# Reading a nanobody interface on a DUF2513 protein

The starting design is a nanobody (VHH) that sits against a helical stretch and neighbouring loops of its target, a DUF2513 domain-containing protein from Neisseriales. Every structure and binding outcome here is predicted, and none is measured.

Target: MTRNETLIFRTLRLLQTMHIQYLDERKLFLALSRESGGEYSAADVHEHLVYMQQNGLLKPVRTADNHTAYALDWGGYDYLDAS

Starting nanobody: QVQLVETGGGLVQPGGSLRLSCTASGFKIANSYMNWVRQAPGKGLEWLSGINSNNDDAYYADSVKGRFTISRDNAKNTLYLQMNSLQPDDTAVYFCAKESVLKTDGTYWFSDFVYWGQGTQVTVSS

Co-folded model of the target and the binder:
Amino acid sequence: MTRNETLIFRTLRLLQTMHIQYLDERKLFLALSRESGGEYSAADVHEHLVYMQQNGLLKPVRTADNHTAYALDWGGYDYLDAS
Amino acid sequence: QVQLVETGGGLVQPGGSLRLSCTASGFKIANSYMNWVRQAPGKGLEWLSGINSNNDDAYYADSVKGRFTISRDNAKNTLYLQMNSLQPDDTAVYFCAKESVLKTDGTYWFSDFVYWGQGTQVTVSS
Repeated sequence: MTRNETLIFRTLRLLQTMHIQYLDERKLFLALSRESGGEYSAADVHEHLVYMQQNGLLKPVRTADNHTAYALDWGGYDYLDAS
Repeated sequence: QVQLVETGGGLVQPGGSLRLSCTASGFKIANSYMNWVRQAPGKGLEWLSGINSNNDDAYYADSVKGRFTISRDNAKNTLYLQMNSLQPDDTAVYFCAKESVLKTDGTYWFSDFVYWGQGTQVTVSS
């Protein structure tokens, strides 16, 4: 995967700025699309969410509807503090 | 029960136009942020357009600006996508999507979920 720092930052900022405890992956995709004019594909968003989870920026949240949601992990807060 | 039914797809020649409809039940389109997305064969989802519930502000992906127009008829509870200047790479299944109103626990806002229809096929071919 080609790492997109802007996509990572936008994702982490969405979760922090709106006081959102977690967001479903599909909601993240729609929100990021709206902000960027559709710059990111759903595949790009998915790959980066997996990357961010694997690297401690996000943690997964299980939802009752079988969709993956994500919340900030400690690495995500650290990333935003260094930005 | 939230339901979304897309119609208006079909076969069209390059340069042609189609108008897609999305009829909603179980909620009022006027109170929801609504979106159009598509999925081409063998590809991921692509967001195309959204329309705000409050002020009818419309947003477009760069790839469709000037060619596609989102609109709605609140009396018919129906969302529209007017597609002009269609090209073969516009071939896809087109979906409308409803975003839930954000919920709050007094401190934090929560996005609940997104509802999608079954889609309508658009094929652009000579």

Numbering is sequential along each chain, not an antibody scheme. In the binder's CDR1, Y33 rests on target R34 and N35 on target L30. Framework W47 covers target F29, S33, R34, G37 and G38, while framework D62 shares a backbone hydrogen bond with target G37. In CDR3, E99 forms salt bridges with target K27 and R34, V114 lies against target R26, K27 and L30, and Y108 and F110 touch target Q21.

Each mutant is built on, and compared with, the working design, meaning the best so far. All swaps are in the binder.

## CDR3 and CDR1 across the site

What affinity change is expected from Y108R? None to speak of. Arginine touches target Q21 as the CDR3 tyrosine did, suggesting that this polar loop residue needs no aromatic partner. The starting design stays.

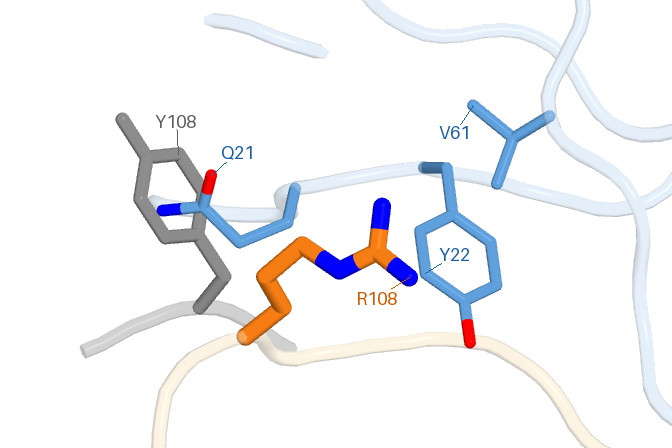
Y108R beside target Q21, Y22 and V61, with the old side chain gray, the new one orange and target residues blue. In every panel, a dashed line is a polar contact in that particular model; the text follows the consensus of the predictions, so the two can differ.

What is the likely effect of L102G? Probably no real change in binding, so leucine stays. The pose shifts, but neither residue at this CDR3 position keeps a steady hold on the target.

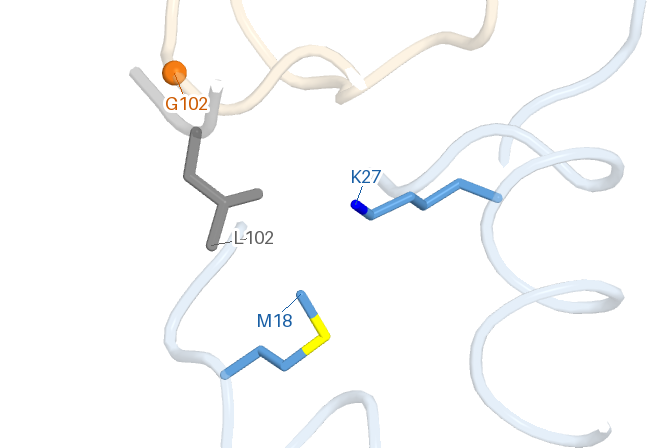
L102G with target M18 and K27.

Is Y33M a gain-of-affinity swap? Yes, predicted affinity improves, and this becomes the working design. Both CDR1 side chains lie against target R34, but flexible methionine may fit the arginine's hydrocarbon stem better. Meanwhile, target K27 gains a hydrogen bond from the backbone of binder S100 and loses packing with binder E99.

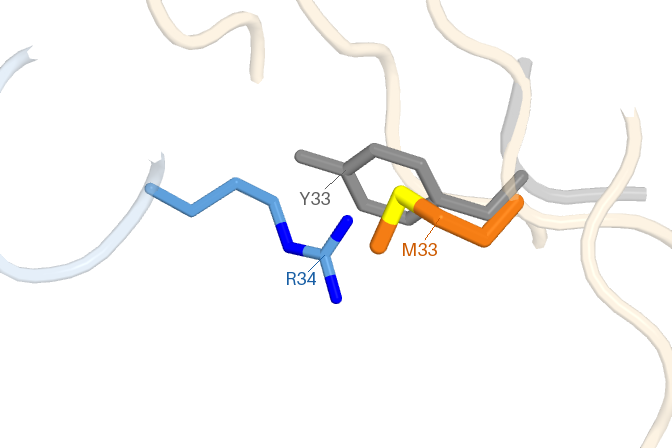
Y33M beside target R34.

Does G106I+F110S+F113D bring stronger binding than the working design? Yes, stronger binding is predicted, and all three CDR3 swaps are kept. Position 106 goes from grazing target I20 to grazing target Q21. Position 110 gives up the contacts it had by now made with target V61 and T63. Position 113 leaves target K27 and puts a negative charge beside target D24, while binder L102 reaches target M18. These contacts do not readily explain the gain, and no single swap can claim it.

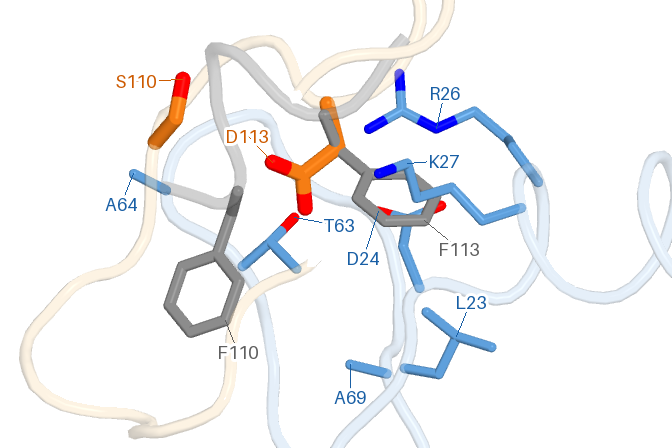
F113D and F110S among target L23, D24, R26, K27, T63, A64 and A69.

Would the S111D mutant bind less well than the working design? Yes, by prediction, so serine stays. This CDR3 serine touches target D65 and the aspartate does not, possibly because the two acids repel.

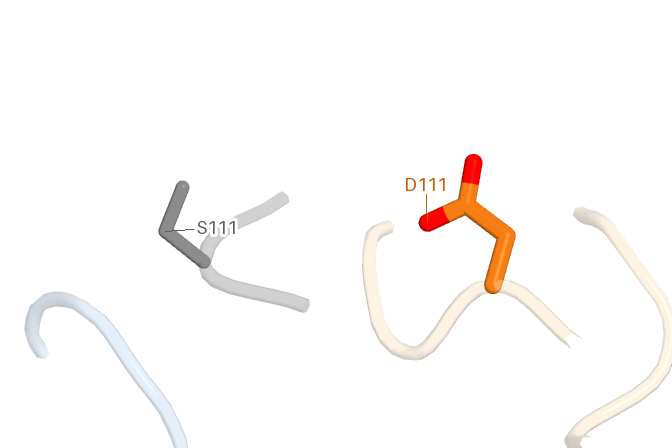
S111D, with no target residue close enough to draw.

Would leaving S32Y out of the panel mean missing a better binder? No, computed binding declines, and the swap is dropped. Neither CDR1 residue makes a lasting target contact, so the cost is presumably indirect.

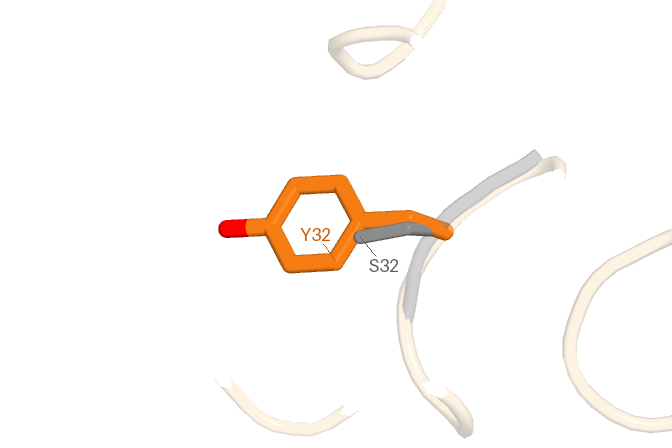
S32Y, with no target residue in drawing range.

## CDR3 around target Y22, D24 and K27

What affinity change is expected from D113E? An increase, making this the working design. Aspartate sat against the like charge of target D24. Glutamate, one methylene longer, still touches that residue but also forms a salt bridge with target K27. The extra reach probably delivers the charge to a suitable partner.

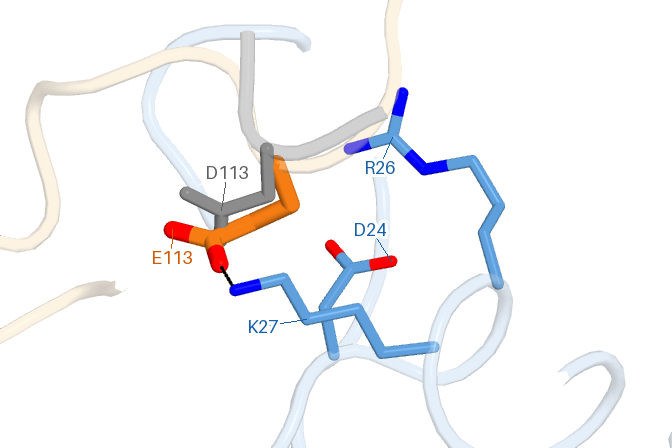
D113E with target D24, R26 and K27.

What is the likely effect of S100D+T107Y+S110P? Likely a loss in binding, so none is kept. Position 100 retains its backbone hydrogen bond to target K27, and 107 stays out of contact. Where S110 only brushed target A64, proline settles on target Y22 and V61. Binder E113 loses its salt bridge, a plausible cost that cannot be assigned to one swap.

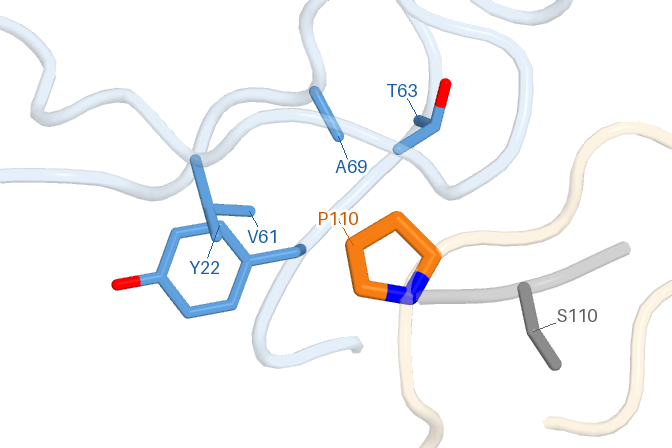
S110P near target Y22, V61, T63 and A69.

Is T107Y alone a gain-of-affinity swap? No, predicted affinity is about unchanged, and threonine stays. Tyrosine reaches target Q21 where threonine had no steady partner, but an added contact need not add binding energy.

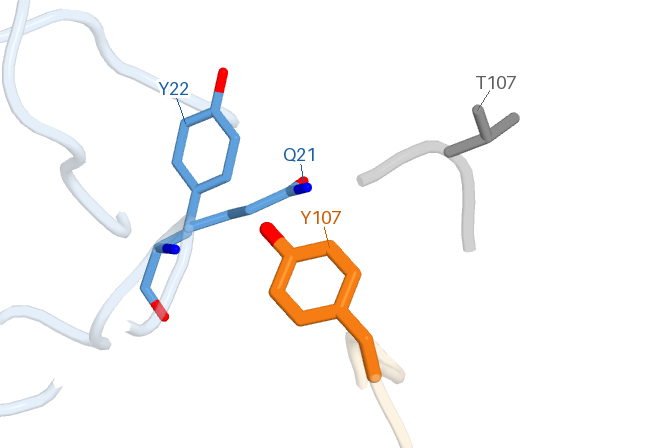
T107Y beside target Q21 and Y22.

Does I29F+T107Y+S111D bring stronger binding? No, modelled binding weakens, and the mutant is set aside. None of these positions, 29 in CDR1 included, holds the target before or after. Binder S100 loses its hydrogen bond to target K27, and binder E113 leaves target D24. S111D is a suspect from its earlier result, though it is not isolated here.

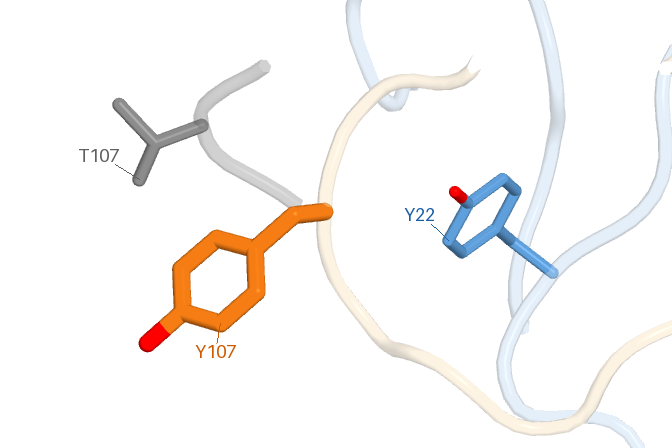
T107Y in the triple mutant, with target Y22.

Would the S100D mutant bind less well? Yes, far less well by prediction, so serine stays. The backbone hydrogen bond to target K27 survives, but that lysine now also engages binder E99 and D112, while binder E113 loses its packing against target D24 and K27. Another acid may upset an already acidic cluster around the lysine.

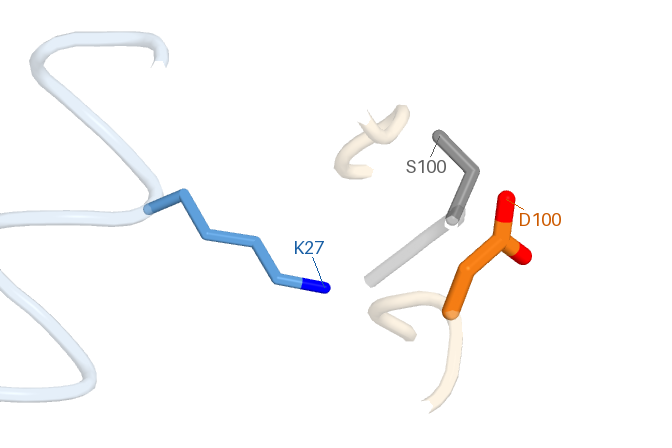
S100D beside target K27.

Would skipping W109S mean missing a better binder? No, predicted binding declines, and tryptophan stays. In the working design, W109 spreads over target Y22, T63 and A69 and shares a backbone hydrogen bond with target A64. Serine merely grazes target T63, suggesting that this patch needs a broad side chain.

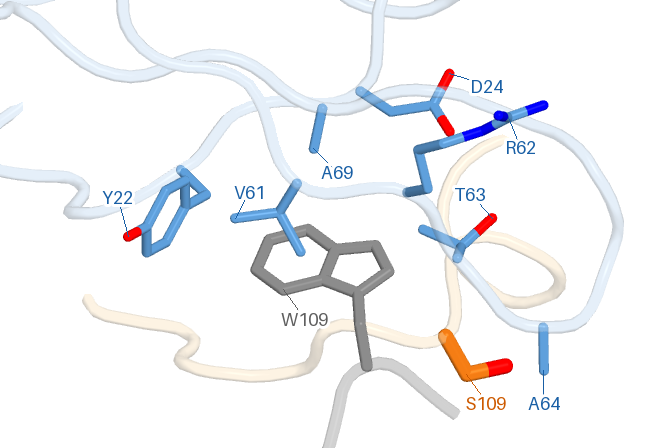
W109S among target Y22, D24, V61, R62, T63, A64 and A69.

## The target's helical face and its surroundings

What affinity change is expected from Y59F? Essentially none, so tyrosine stays. Either ring at this CDR2 position leans on target R34, which suggests that the hydroxyl contributes little.

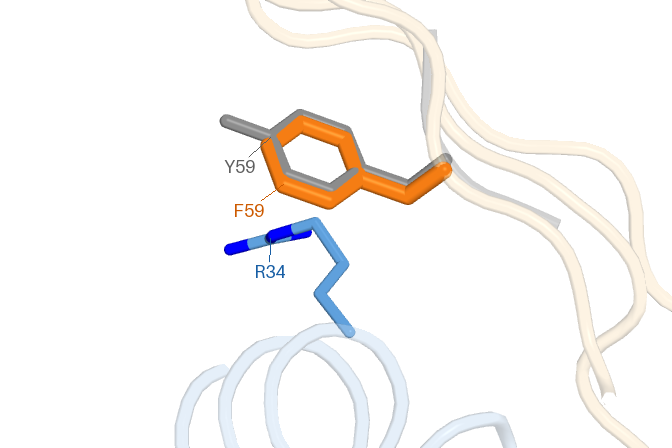
Y59F beside target R34.

What is the likely effect of V114L? Likely a large loss in binding, so valine stays. Valine fits against target R26 and L30. Leucine also touches target K27, but the pose shifts, and binder Y59, S100 and E113 lose contacts with target R34, K27 and D24, respectively. The larger side chain may be wedging the surfaces out of alignment.

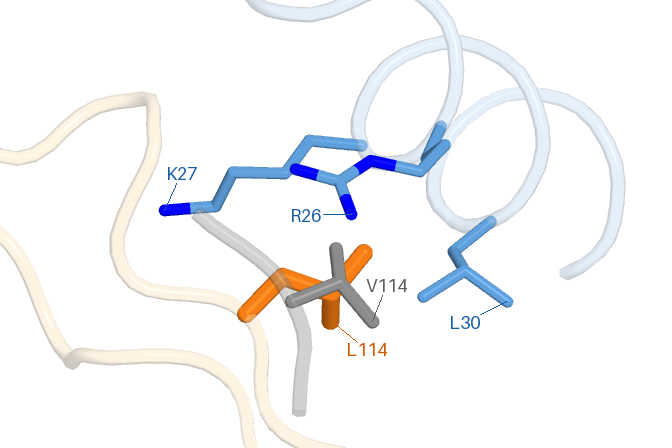
V114L with target R26, K27 and L30.

Is S32Y a gain-of-affinity swap now that the binder carries E113? No, predicted affinity falls steeply, and it is dropped again. Position 32 still has no steady target contact, yet binder E113 loses its packing against target D24 and K27 and approaches the like charge of target D65. Bulk in CDR1 may disturb how CDR3 sits.

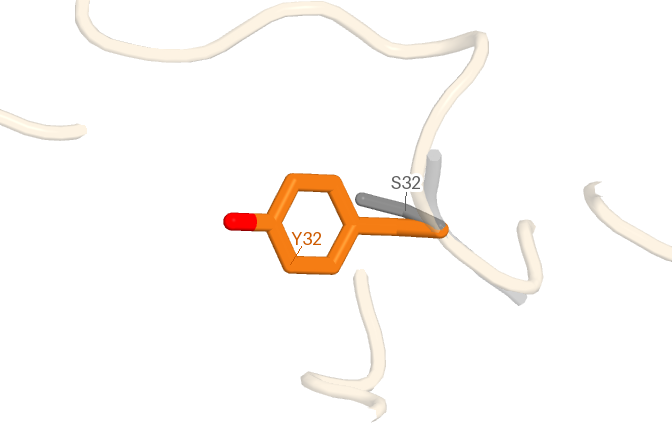
S32Y in the E113 background, with no target residue near enough to show.

Does M33G bring stronger binding? No, computed binding is far weaker, and methionine stays. Glycine removes the side chain that lay against target R34 and may loosen CDR1. The mutant cannot be placed reliably on the target, so its contacts are unknown.

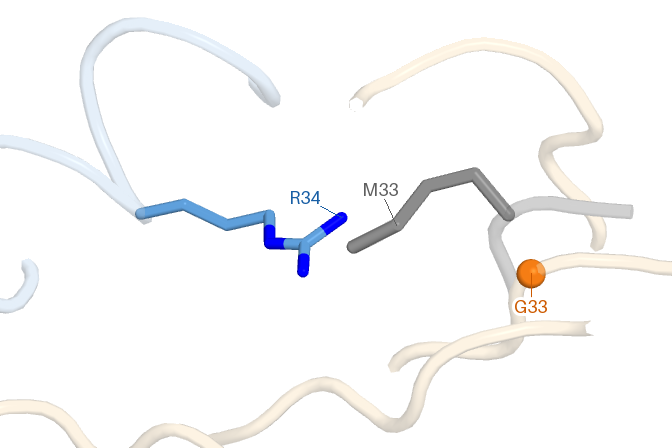
M33G with target R34.

Would the N35G+E113R+V114Q mutant bind less well? Yes, it is predicted to bind far less well and is discarded. No dependable pose emerges. The swaps remove an asparagine that touches target L30 and hydrogen-bonds to target R34, reverse the charge facing target K27, and replace valine with a longer, polar residue. Any of these could contribute.

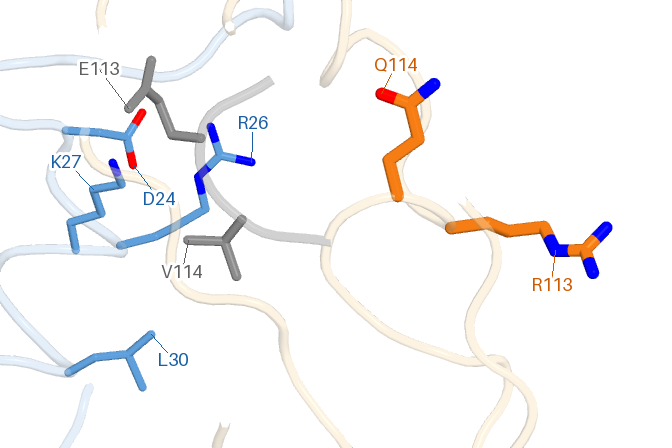
E113R and V114Q laid onto the working design's pose, with target D24, R26, K27 and L30.

Would omitting S32H+I106D+W109S mean missing a better binder? No, expected binding declines, so none is kept. Position 32 remains out of contact, 106 moves from target Y22 to Q21, and 109 lets go of the target. Binder Y108 takes over target T63 and A69, apparently without making up the loss. W109S was unfavorable alone, but the other swaps' shares are unknown.

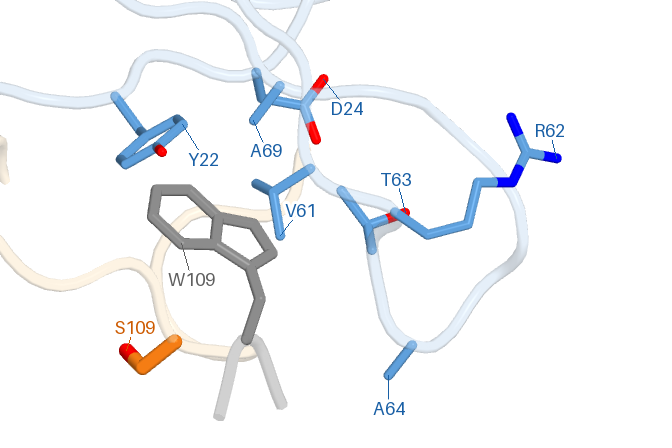
W109S in the triple mutant, with target Y22, D24, V61, R62, T63, A64 and A69.

What affinity change is expected from E113N? A large decrease, so glutamate stays. Shorter, neutral asparagine loses the salt bridge and only skims target K27 and D65. Together with D113E, this suggests that both reach and negative charge matter.

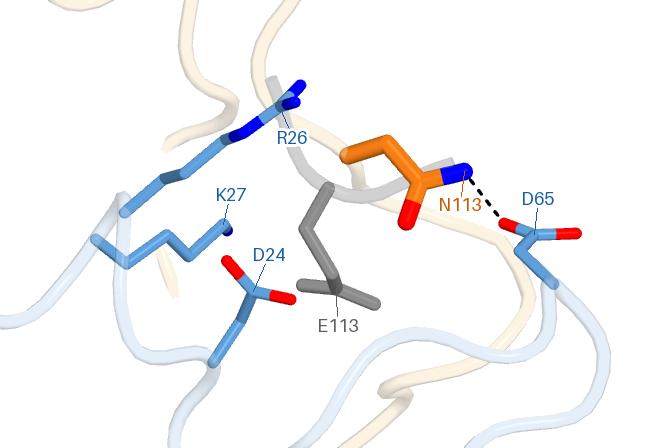
E113N with target D24, R26, K27 and D65.

## The whole interface

The best design overall carries Y33M+G106I+F110S+F113E. It is predicted to bind far better than the start, with moderate confidence in its modelled interface.

Final nanobody: QVQLVETGGGLVQPGGSLRLSCTASGFKIANSMMNWVRQAPGKGLEWLSGINSNNDDAYYADSVKGRFTISRDNAKNTLYLQMNSLQPDDTAVYFCAKESVLKTDITYWSSDEVYWGQGTQVTVSS

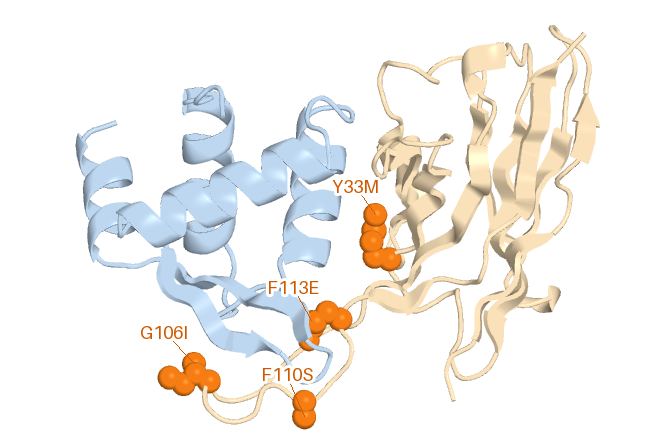
The final complex, with the target pale blue, the binder pale orange and side chains that differ from the start as orange spheres.

Along the target's helical face, the predictions favor methionine at binder position 33 against target R34, with either tyrosine or phenylalanine at 59. They favor compact valine at 114 against target R26 and L30, and glutamate at 113 to reach target K27. Tryptophan at 109 covers the patch of target Y22, T63 and A69. Binder N35, W47, D62, E99 and I106 also form part of the interface, though none is tested alone.

The predictions disfavor glycine at binder position 33, serine at 109, leucine at 114 and a shorter polar residue at 113. They also argue against aspartate at 100 or 111, and against tyrosine at 32, even though that position makes no steady contact with the target.